The target is the regulatory protein YeiL from Tissierellia, possibly just one domain of it.

Target sequence: MKQIFDKEEIRRCLAESDFESCFSFSIKEDVRLYFADKGDNILKEGEKSDGFLYYMVSGRAKLFCSLSNGKTSLLDFLHKDSFIGELELLSVRKTTMGVKALSPCFLLAMPIEKYRSRLLSDACFLQILCMTLAKKEEKRIHAISSTQGFPLANRLAHFVLFAAIDGSYTELNTDASAYLGVSYRHLTQVLGEFTQYGYLKRVQGGYIITNEQALKLLADELNVE

Starting nanobody, numbered sequentially along the chain: EVQLQESGGGLVQAGGSLRLSCAASGSISSYYGVGWYRQAPGKQREVVAVITNRGRAFYVDSVKGRFTISRDNAKNTVYLQMNSLKPEDTAVYYCNVENKDGLPLAEWGKGTLVTVSS

Co-folded model of the target and the binder:
């Protein structure tokens, strides 16, 4: 990850994001801008917190951790307006989970220690943070319920729609199988069925969505409503 | 393995209605769901609607509000009520169960032809 010092770029990124509106006080004096290219580590897993709260202005990233069995677990996707480092701010974790860029990313950052007292007493920020955490909890409840109650095709269709960028699905089968809690062989079998039925088309480096309505219908079966 | 037979197709004018039937040779309650599919000439077979074993119905956008999928477990039969039919609904219609992975069985019936004239 590379720090950008150009004040015009920092101003542009602040103007293009809601980061400043998260706080009832100014962060302009200490705000930083970072660029992460595709494949860069935004946070390396297991390292001590670097003492910054990050906010994604643009791009896509994935959140992951290593399991005790040595396998990697994909935990979430991060996008525009996502926080990174909020658990470390709240003192829930001392070491970071891994965050890796999936596309070019711009990130705004602010120091935690200088502002910790103000952050933890800022009703505006705390409301936004609580809402962020509540949305993450709702997503986790849905994922756990889906794994226990629904066939793989439903869960895979939802994952493909969630992970695709502009109709292109390029997730590694190892990451997808870990996320969905199934074997690599079972995942590739159902991906093959999706291709055979014309839901996906195999291309160099992944798949393109060729029948979004079929995938959406399968994914909608997961909704509790 | 259950066998499914489609019926109820025919020729109908635009704005008309048809009711398709999907009769099963055995219990359909052990399957996750039953879907209706259609294949227009020169196109791939596409899903139209699914009804789950709990009775929840799902539809593609092109048929929402016009088509209704329903099931009668006592008769092992699934229906597709098609109202306000349009020429673009012209296709061979198939039904199939969803297996343990949520996918249709590999074997398909002969289907039932629906032709909607303008």
């Amino acid at each position: 990850m590379k720090q950008i010092f150009d004040k015009e770029e920092i101003r542009r990124c602040l103007a293009e994001s809601d980061f400043e509106s998260c706080f009832s006080f100014s962060i302009k004096e200490d705000v930083r801008l970072y660029f992460a290219d595709k494949g860069d580590n935004i946070l390396k897993e297991g390292e001590k917190s670097d003492g910054f709260l990050y906010y994604m202005v643009s791009g896509r990233a994935k959140l992951f951790c290593s399991l005790s069995n040595g396998k990697t677990s994909l935990l979430d996707f991060l996008h525009k307006d996502s926080f990174i480092g909020e658990l470390e701010l709240l003192s829930v974790r001392k070491t970071t989970m891994g965050v890796k860029a999936l596309s070019p990313c711009f990130l705004l950052a602010m120091p935690i220690e200088k502002y910790r007292s103000r952050l933890l007493s800022d009703a505006c920020f705390l409301q936004i943070l609580c809402m962020t955490l509540a949305k993450k909890e709702e997503k986790r409840i849905h994922a756990i319920s889906s794994t226990q109650g629904f066939p793989l095709a439903n869960r895979l269709a939802h994952f493909v729609l969630f992970a695709a960028i502009d109709g292109s699905y390029t997730e590694l089968n190892t990451d997808a199988s870990a996320y969905l809690g199934v074997s690599y062989r079972h995942l590739t079998q159902v991906l093959g069925e999706f291709t055979q039925y014309g839901y996906l088309k195999r291309v160099q480096g992944g798949y393109i969505i060729t029948n979004e309505q079929a995938l959406k219908l399968l994914a909608d079966e997961l909704n509790v409503e | 393995e259950v066998q499914l037979q489609e019926s109820g197709g025919g020729l109908v004018q635009a704005g008309g209605s048809l009711r398709l039937s999907c009769a099963a040779s055995g219990s359909i309650s052990s399957y996750y769901g039953v879907g209706w599919y259609r294949q227009a000439p020169g196109k791939q077979r596409e899903v139209v609607a699914v009804i789950t074993n709990r009775g929840r119905a799902f539809y593609v956008d092109s048929v929402k509000g016009r088509f209704t999928i329903s099931r009668d477990n006592a008769k092992n039969t699934v229906y597709l009520q098609m109202n306000s039919l349009k020429p673009e609904d012209t296709a061979v219609y198939y039904c199939n169960v969803e297996n343990k992975d949520g996918l249709p069985l590999a074997e398909w019936g002969k289907g039932t032809l629906v032709t909607v004239s303008s």

All structures here were predicted, and each effect comes from comparing modelled interfaces rather than from measurement.

The first design put isoleucine in place of the binder's Pro104, a CDR3 residue that rested against the target's Tyr197 and hydrogen-bonded to it through its backbone. Predicted binding was weaker. The complex could not be modelled with confidence, perhaps because the loop relied on proline's rigidity.

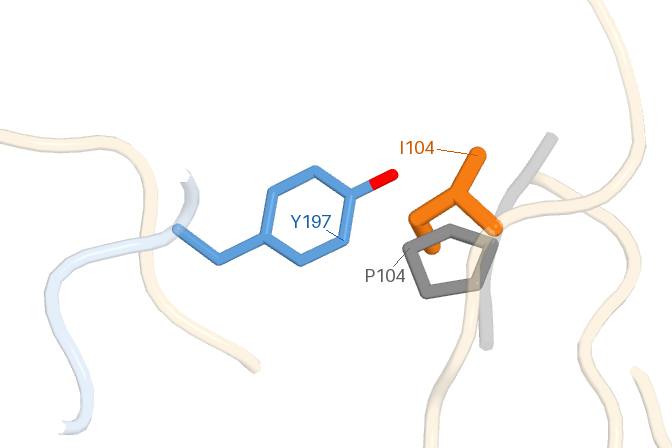
Isoleucine in place of Pro104, overlaid on the earlier pose by the target's Tyr197, with the old side chain gray, the new one orange and target residues blue. Here and below, any dashes link polar atoms that lie close in one sampled model; the text counts only contacts that most of the models share.

Next came alanine in place of Val34, a CDR1 residue with no steady target contact. The change was computed to be favorable and became the baseline. Alanine made no steady contact either, but the binder's Arg56 gained a hydrogen bond to the backbone of the target's Glu221, while its Val60 left the target's Gln213. The benefit was presumably indirect.

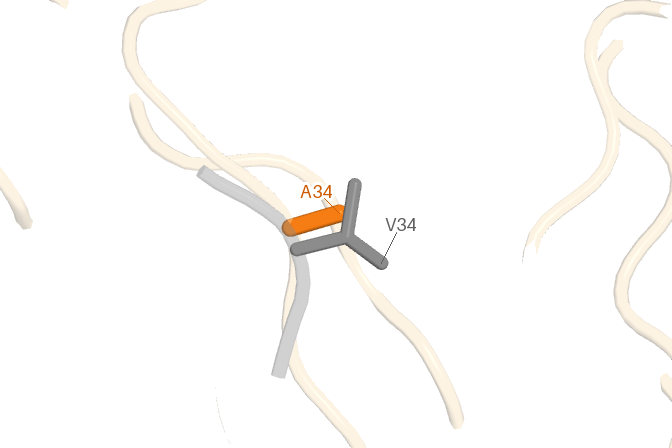
Alanine in place of Val34, with no target residue near enough to draw.

The binder's Asp101, in CDR3, shared a backbone-to-backbone hydrogen bond with the target's Ala153, and both hydrogen-bonded to and lay against its His186. With serine in place of Asp101, predicted affinity was far lower. No reliable pose emerged, suggesting that a short hydroxyl could not substitute for the carboxylate beside histidine.

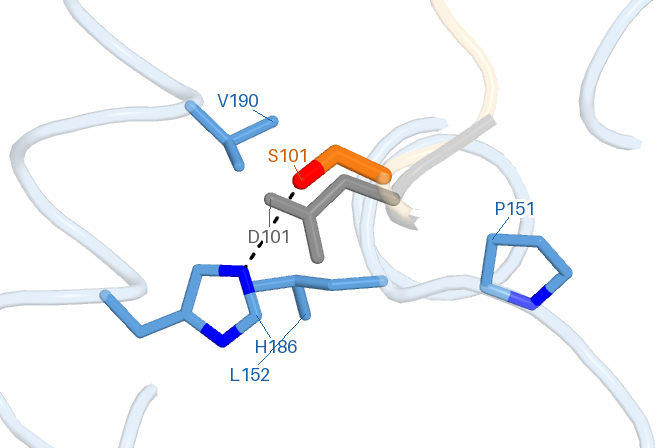
Serine in place of Asp101, near the target's Pro151, Leu152, His186 and Val190.

Serine in place of Tyr59 altered a CDR2 residue that only grazed the target's Leu217. The predicted effect was negative. Serine grazed the same leucine, so the contacts did not explain the loss.

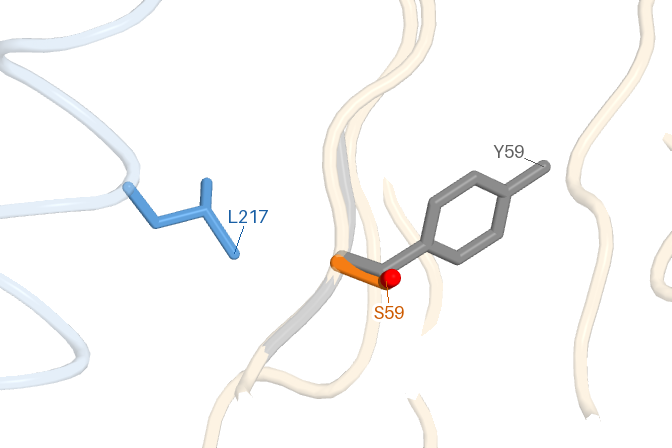
Serine in place of Tyr59, beside the target's Leu217.

Another design combined valine in place of Arg56 with leucine in place of Asp101. The CDR2 arginine had hydrogen-bonded to the target's backbone at Glu221 and Asn223, and the aspartate had held its Ala153 and His186. The pair was predicted to diminish binding sharply. The pose became uncertain, plausibly because neither hydrophobic side chain could form hydrogen bonds, though their effects could not be separated.

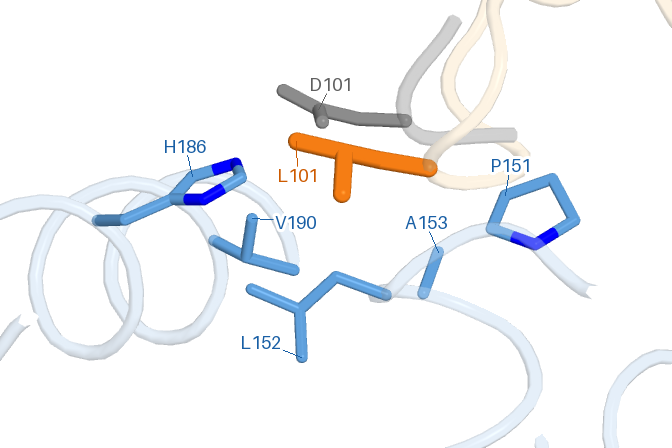
Leucine in place of Asp101, overlaid on the earlier pose near the target's Ala153, His186 and Val190.

The binder's Glu98, in CDR3, sat close to the like-charged Glu221 of the target. Leucine in place of Glu98 was predicted to boost binding and joined the baseline. Leucine had no steady contact, so relief of charge repulsion was the likely benefit. The binder's Tyr32 now leaned on Glu221 and its Val60 on the target's Gln213 and Leu217, although Arg56 lost its bond to the target's Asn223.

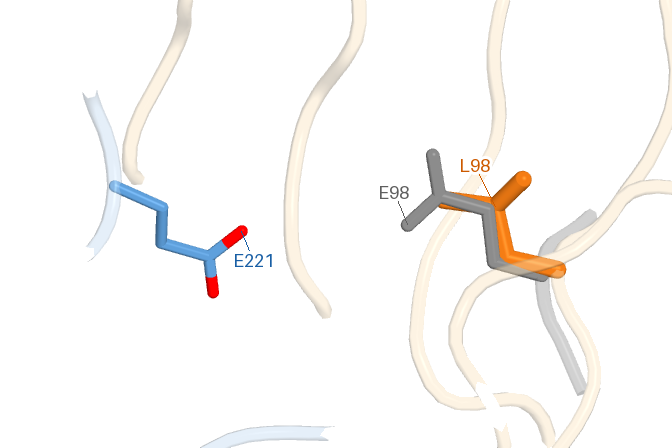
Leucine in place of Glu98, near the target's Glu221.

Leucine in place of Arg56 followed, at a point when the arginine lay against the target's Val224. Predicted affinity was lower. Leucine kept that contact and the binder's Leu103 gained one with the target's Tyr197, but Val60 slipped off the target's Leu217 and the binder's Lys64 lost a salt bridge to the target's Asp220. A positive side chain probably suited this acidic stretch better.

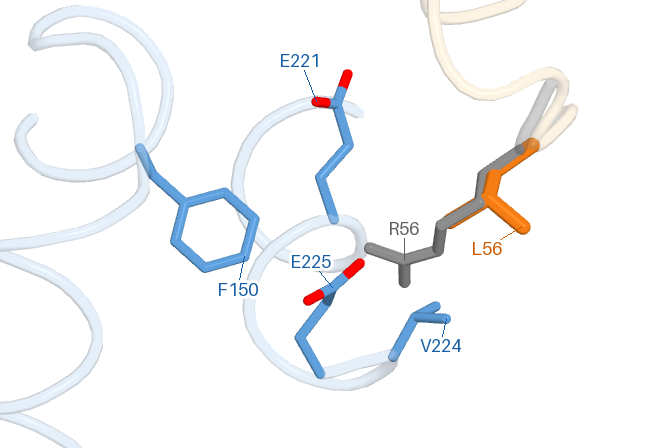
Leucine in place of Arg56, with the target's Phe150, Glu221, Val224 and Glu225.

Two CDR3 changes then came together: tyrosine in place of Asp101 and tryptophan in place of Leu103. The aspartate had bonded to the target's Ala153 and His186, while the leucine nestled among its Ala153, Val190, Glu193 and Phe194. Predicted binding was much weaker. No convincing complex was found; either large ring might have crowded the site.

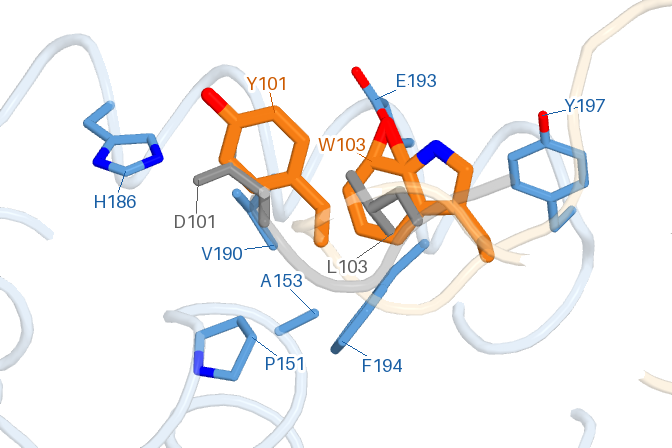
Tyrosine in place of Asp101 and tryptophan in place of Leu103, near the target's Ala153, His186, Val190 and Phe194.

Tyrosine in place of Asp101 was also paired with serine in place of Arg56, changing the binder's partners for the target's His186 and Val224, respectively. This was computed to be highly unfavorable. The binder's placement was unreliable, consistent with a need for the aspartate, although losing arginine could have contributed.

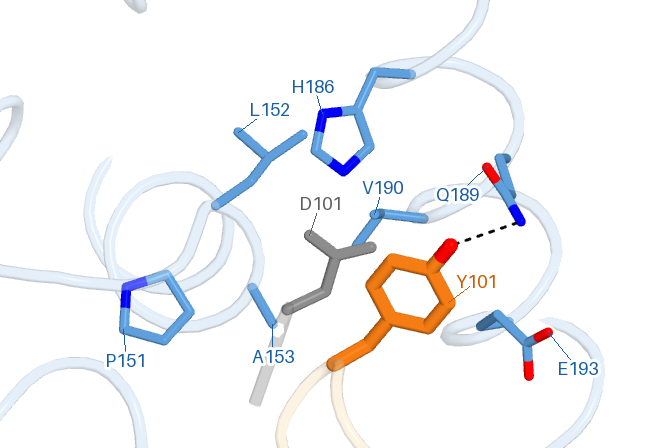
Tyrosine in place of Asp101, near the target's Ala153, His186, Gln189 and Val190.

With leucine in place of Pro104, which still rested on the target's Tyr197, the predicted effect was strongly negative. As with isoleucine, no dependable pose resulted. Hydrophobicity alone apparently could not replace a ring that restrains the backbone.

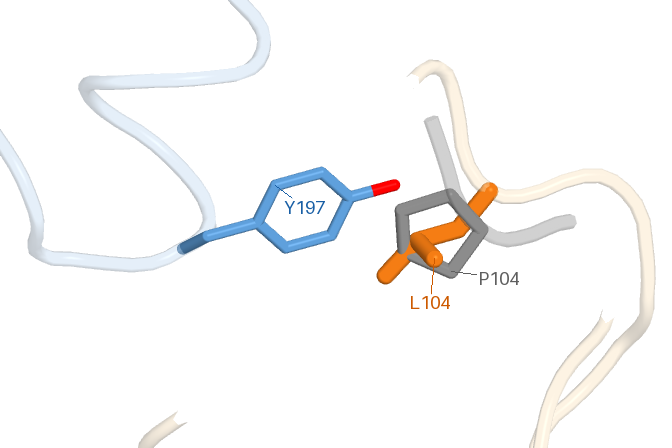
Leucine in place of Pro104, overlaid on the earlier pose beside the target's Tyr197.

In CDR1, the binder's Tyr32 lay against the target's Pro151 and Glu221 and hydrogen-bonded to the latter. Valine in place of Tyr32 made predicted affinity far lower. The model could not settle on an arrangement, probably because valine had neither the ring's reach nor its hydroxyl.

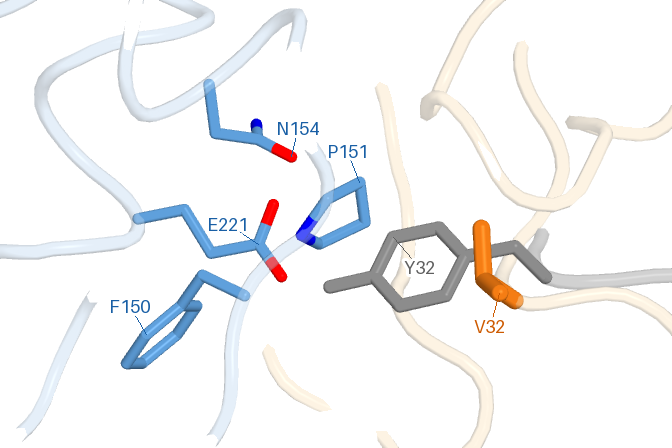
Valine in place of Tyr32, with the target's Phe150, Pro151, Asn154 and Glu221.

The next design had asparagine in place of Phe58 and lysine in place of Ala106. The CDR2 phenylalanine had covered the target's Leu217, Asp220 and Glu221; the CDR3 alanine had no steady contact. Predicted binding was stronger, and both changes entered the baseline. Asn58 stayed against Leu217 and Asp220 and hydrogen-bonded to Glu221, while Lys106 just brushed the target's Glu193. The binder's Arg56 gained packing and a salt bridge with Glu221, plus a bond to Asp220's backbone, though Tyr32 stopped leaning on Glu221. Both changes plausibly suited an acidic surface, but neither was tested alone.

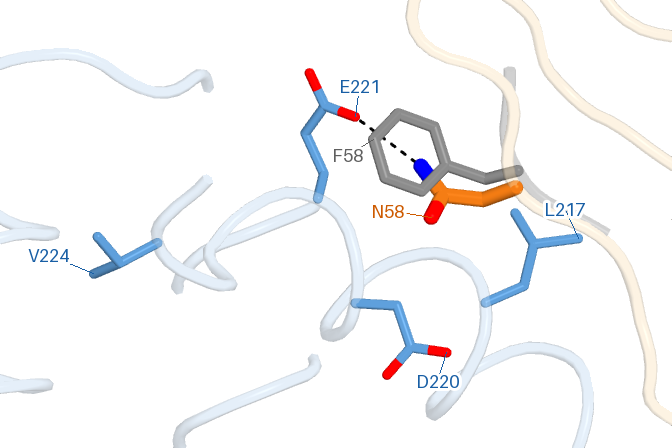
Asparagine in place of Phe58, with the target's Leu217, Asp220, Glu221 and Val224.

Phenylalanine in place of Asp101 came with isoleucine in place of Gly102. The aspartate had gripped the target's Ala153 and His186, and the glycine skimmed its Pro151, Ala153, Asn154 and Leu218. Together they were predicted to diminish binding greatly. No trustworthy pose remained, which could reflect the missing carboxylate, added bulk or both.

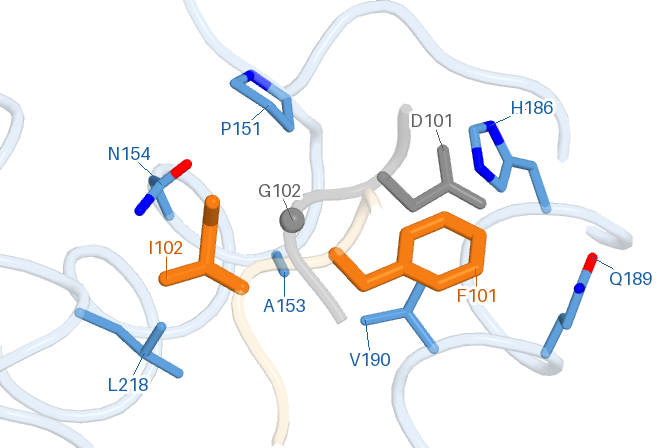
Phenylalanine in place of Asp101 and isoleucine in place of Gly102, near the target's Ala153, Asn154, His186 and Leu218.

Tryptophan in place of Tyr59 revisited the residue at the fringe of the target's Leu217. The change was computed to be unfavorable. That faint contact persisted, while the binder's Gln44 lost a hydrogen bond to the backbone of the target's Gln196. Since smaller and larger replacements both fared worse, tyrosine may have supported the nanobody's own structure.

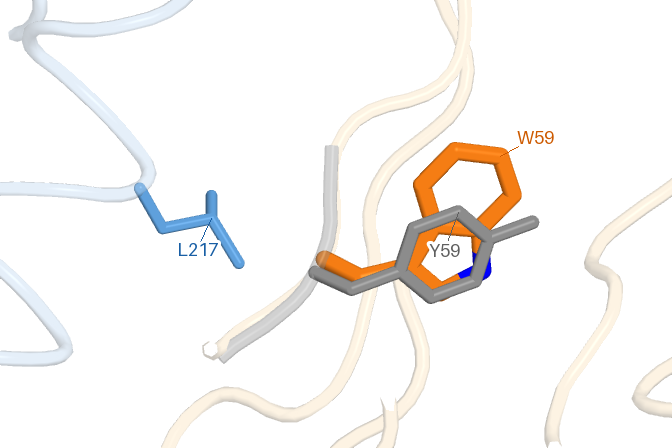
Tryptophan in place of Tyr59, beside the target's Leu217.

The binder's Val50, in CDR2, pressed against the target's Leu217. With phenylalanine in place of Val50, predicted binding was weaker. The ring reached both Leu217 and Leu218, but the binder's Asn58 lost contact with the target's Asp220. The extra bulk may have disturbed the neighboring fit.

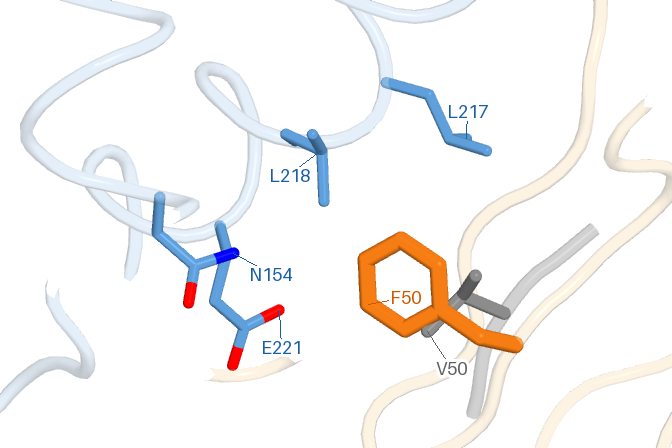
Phenylalanine in place of Val50, with the target's Asn154, Leu217, Leu218 and Glu221.

Aspartate in place of Gly102 added a side chain where the binder passed lightly over the target's Pro151, Ala153, Asn154 and Leu218. The predicted effect was severely negative. The binding mode became unclear, suggesting that this spot needed glycine's small size or backbone freedom.

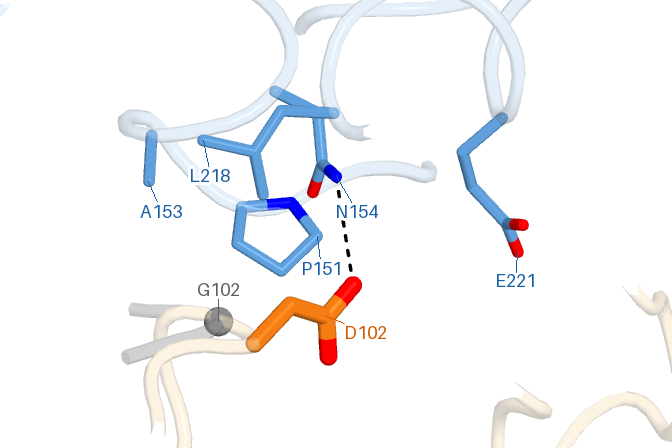
Aspartate in place of Gly102, near the target's Pro151, Ala153, Asn154, Leu218 and Glu221.

Asparagine in place of Thr52 changed a CDR2 residue that scarcely met the target's Glu221. Predicted affinity was higher, and the change was kept. Asn52 lay against Glu221 and hydrogen-bonded to it, probably because its amide reached farther than threonine's hydroxyl. The binder's Tyr32 regained its packing on that glutamate, while Arg56 gave up its salt bridge.

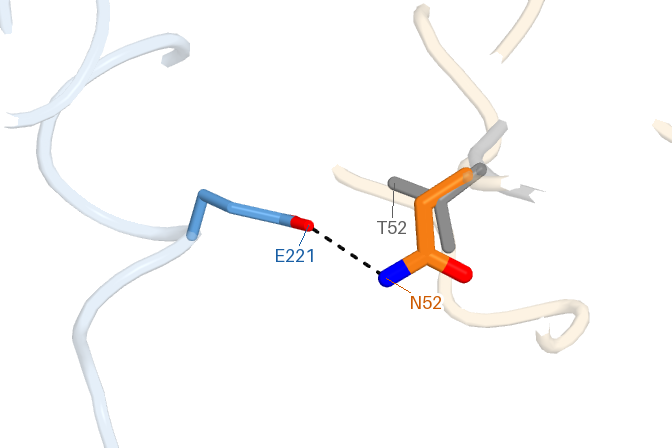
Asparagine in place of Thr52, beside the target's Glu221.

That design was the best overall, carrying Ala34, Asn52, Asn58, Leu98 and Lys106. Its interface was modelled confidently, and its predicted binding was far stronger than at the start.

Final sequence: EVQLQESGGGLVQAGGSLRLSCAASGSISSYYGAGWYRQAPGKQREVVAVINNRGRANYVDSVKGRFTISRDNAKNTVYLQMNSLKPEDTAVYYCNVLNKDGLPLKEWGKGTLVTVSS

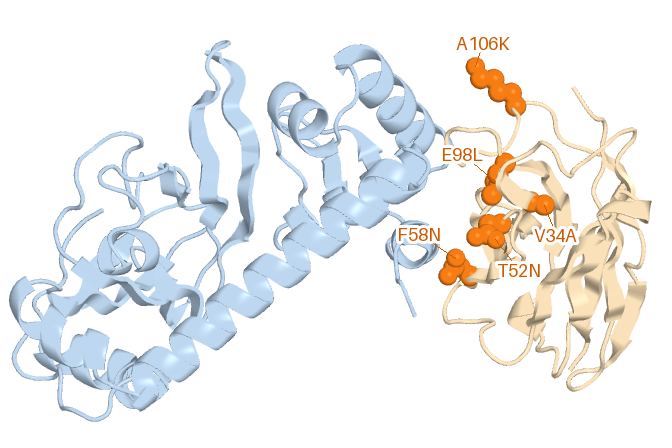
The final complex, with the target pale blue, the binder pale orange and the changed side chains as orange spheres.

The predictions favor a binder that surrounds the target's Glu221 with hydrogen-bond donors, here Tyr32, Asn52, Arg56 and Asn58, and avoids a nearby negative charge at position 98. In CDR3, they favor Asp101 facing the target's His186, glycine at 102 and proline at 104 against the target's Tyr197. The binder's Leu103 supplied hydrophobic contact with the target's Val190 and Phe194, though it was never changed alone.

On the target's Leu217, the modelled interface used compact hydrophobic side chains, the binder's Val47, Val50 and Val60, while its Asp61 hydrogen-bonded to the target's Gln213. Away from the main contacts, the predictions favor alanine at binder position 34 and tyrosine at 59. They argue against a bulky ring at 50, stripping the polar groups from 32 or 56, and above all replacing Asp101, Gly102 or Pro104.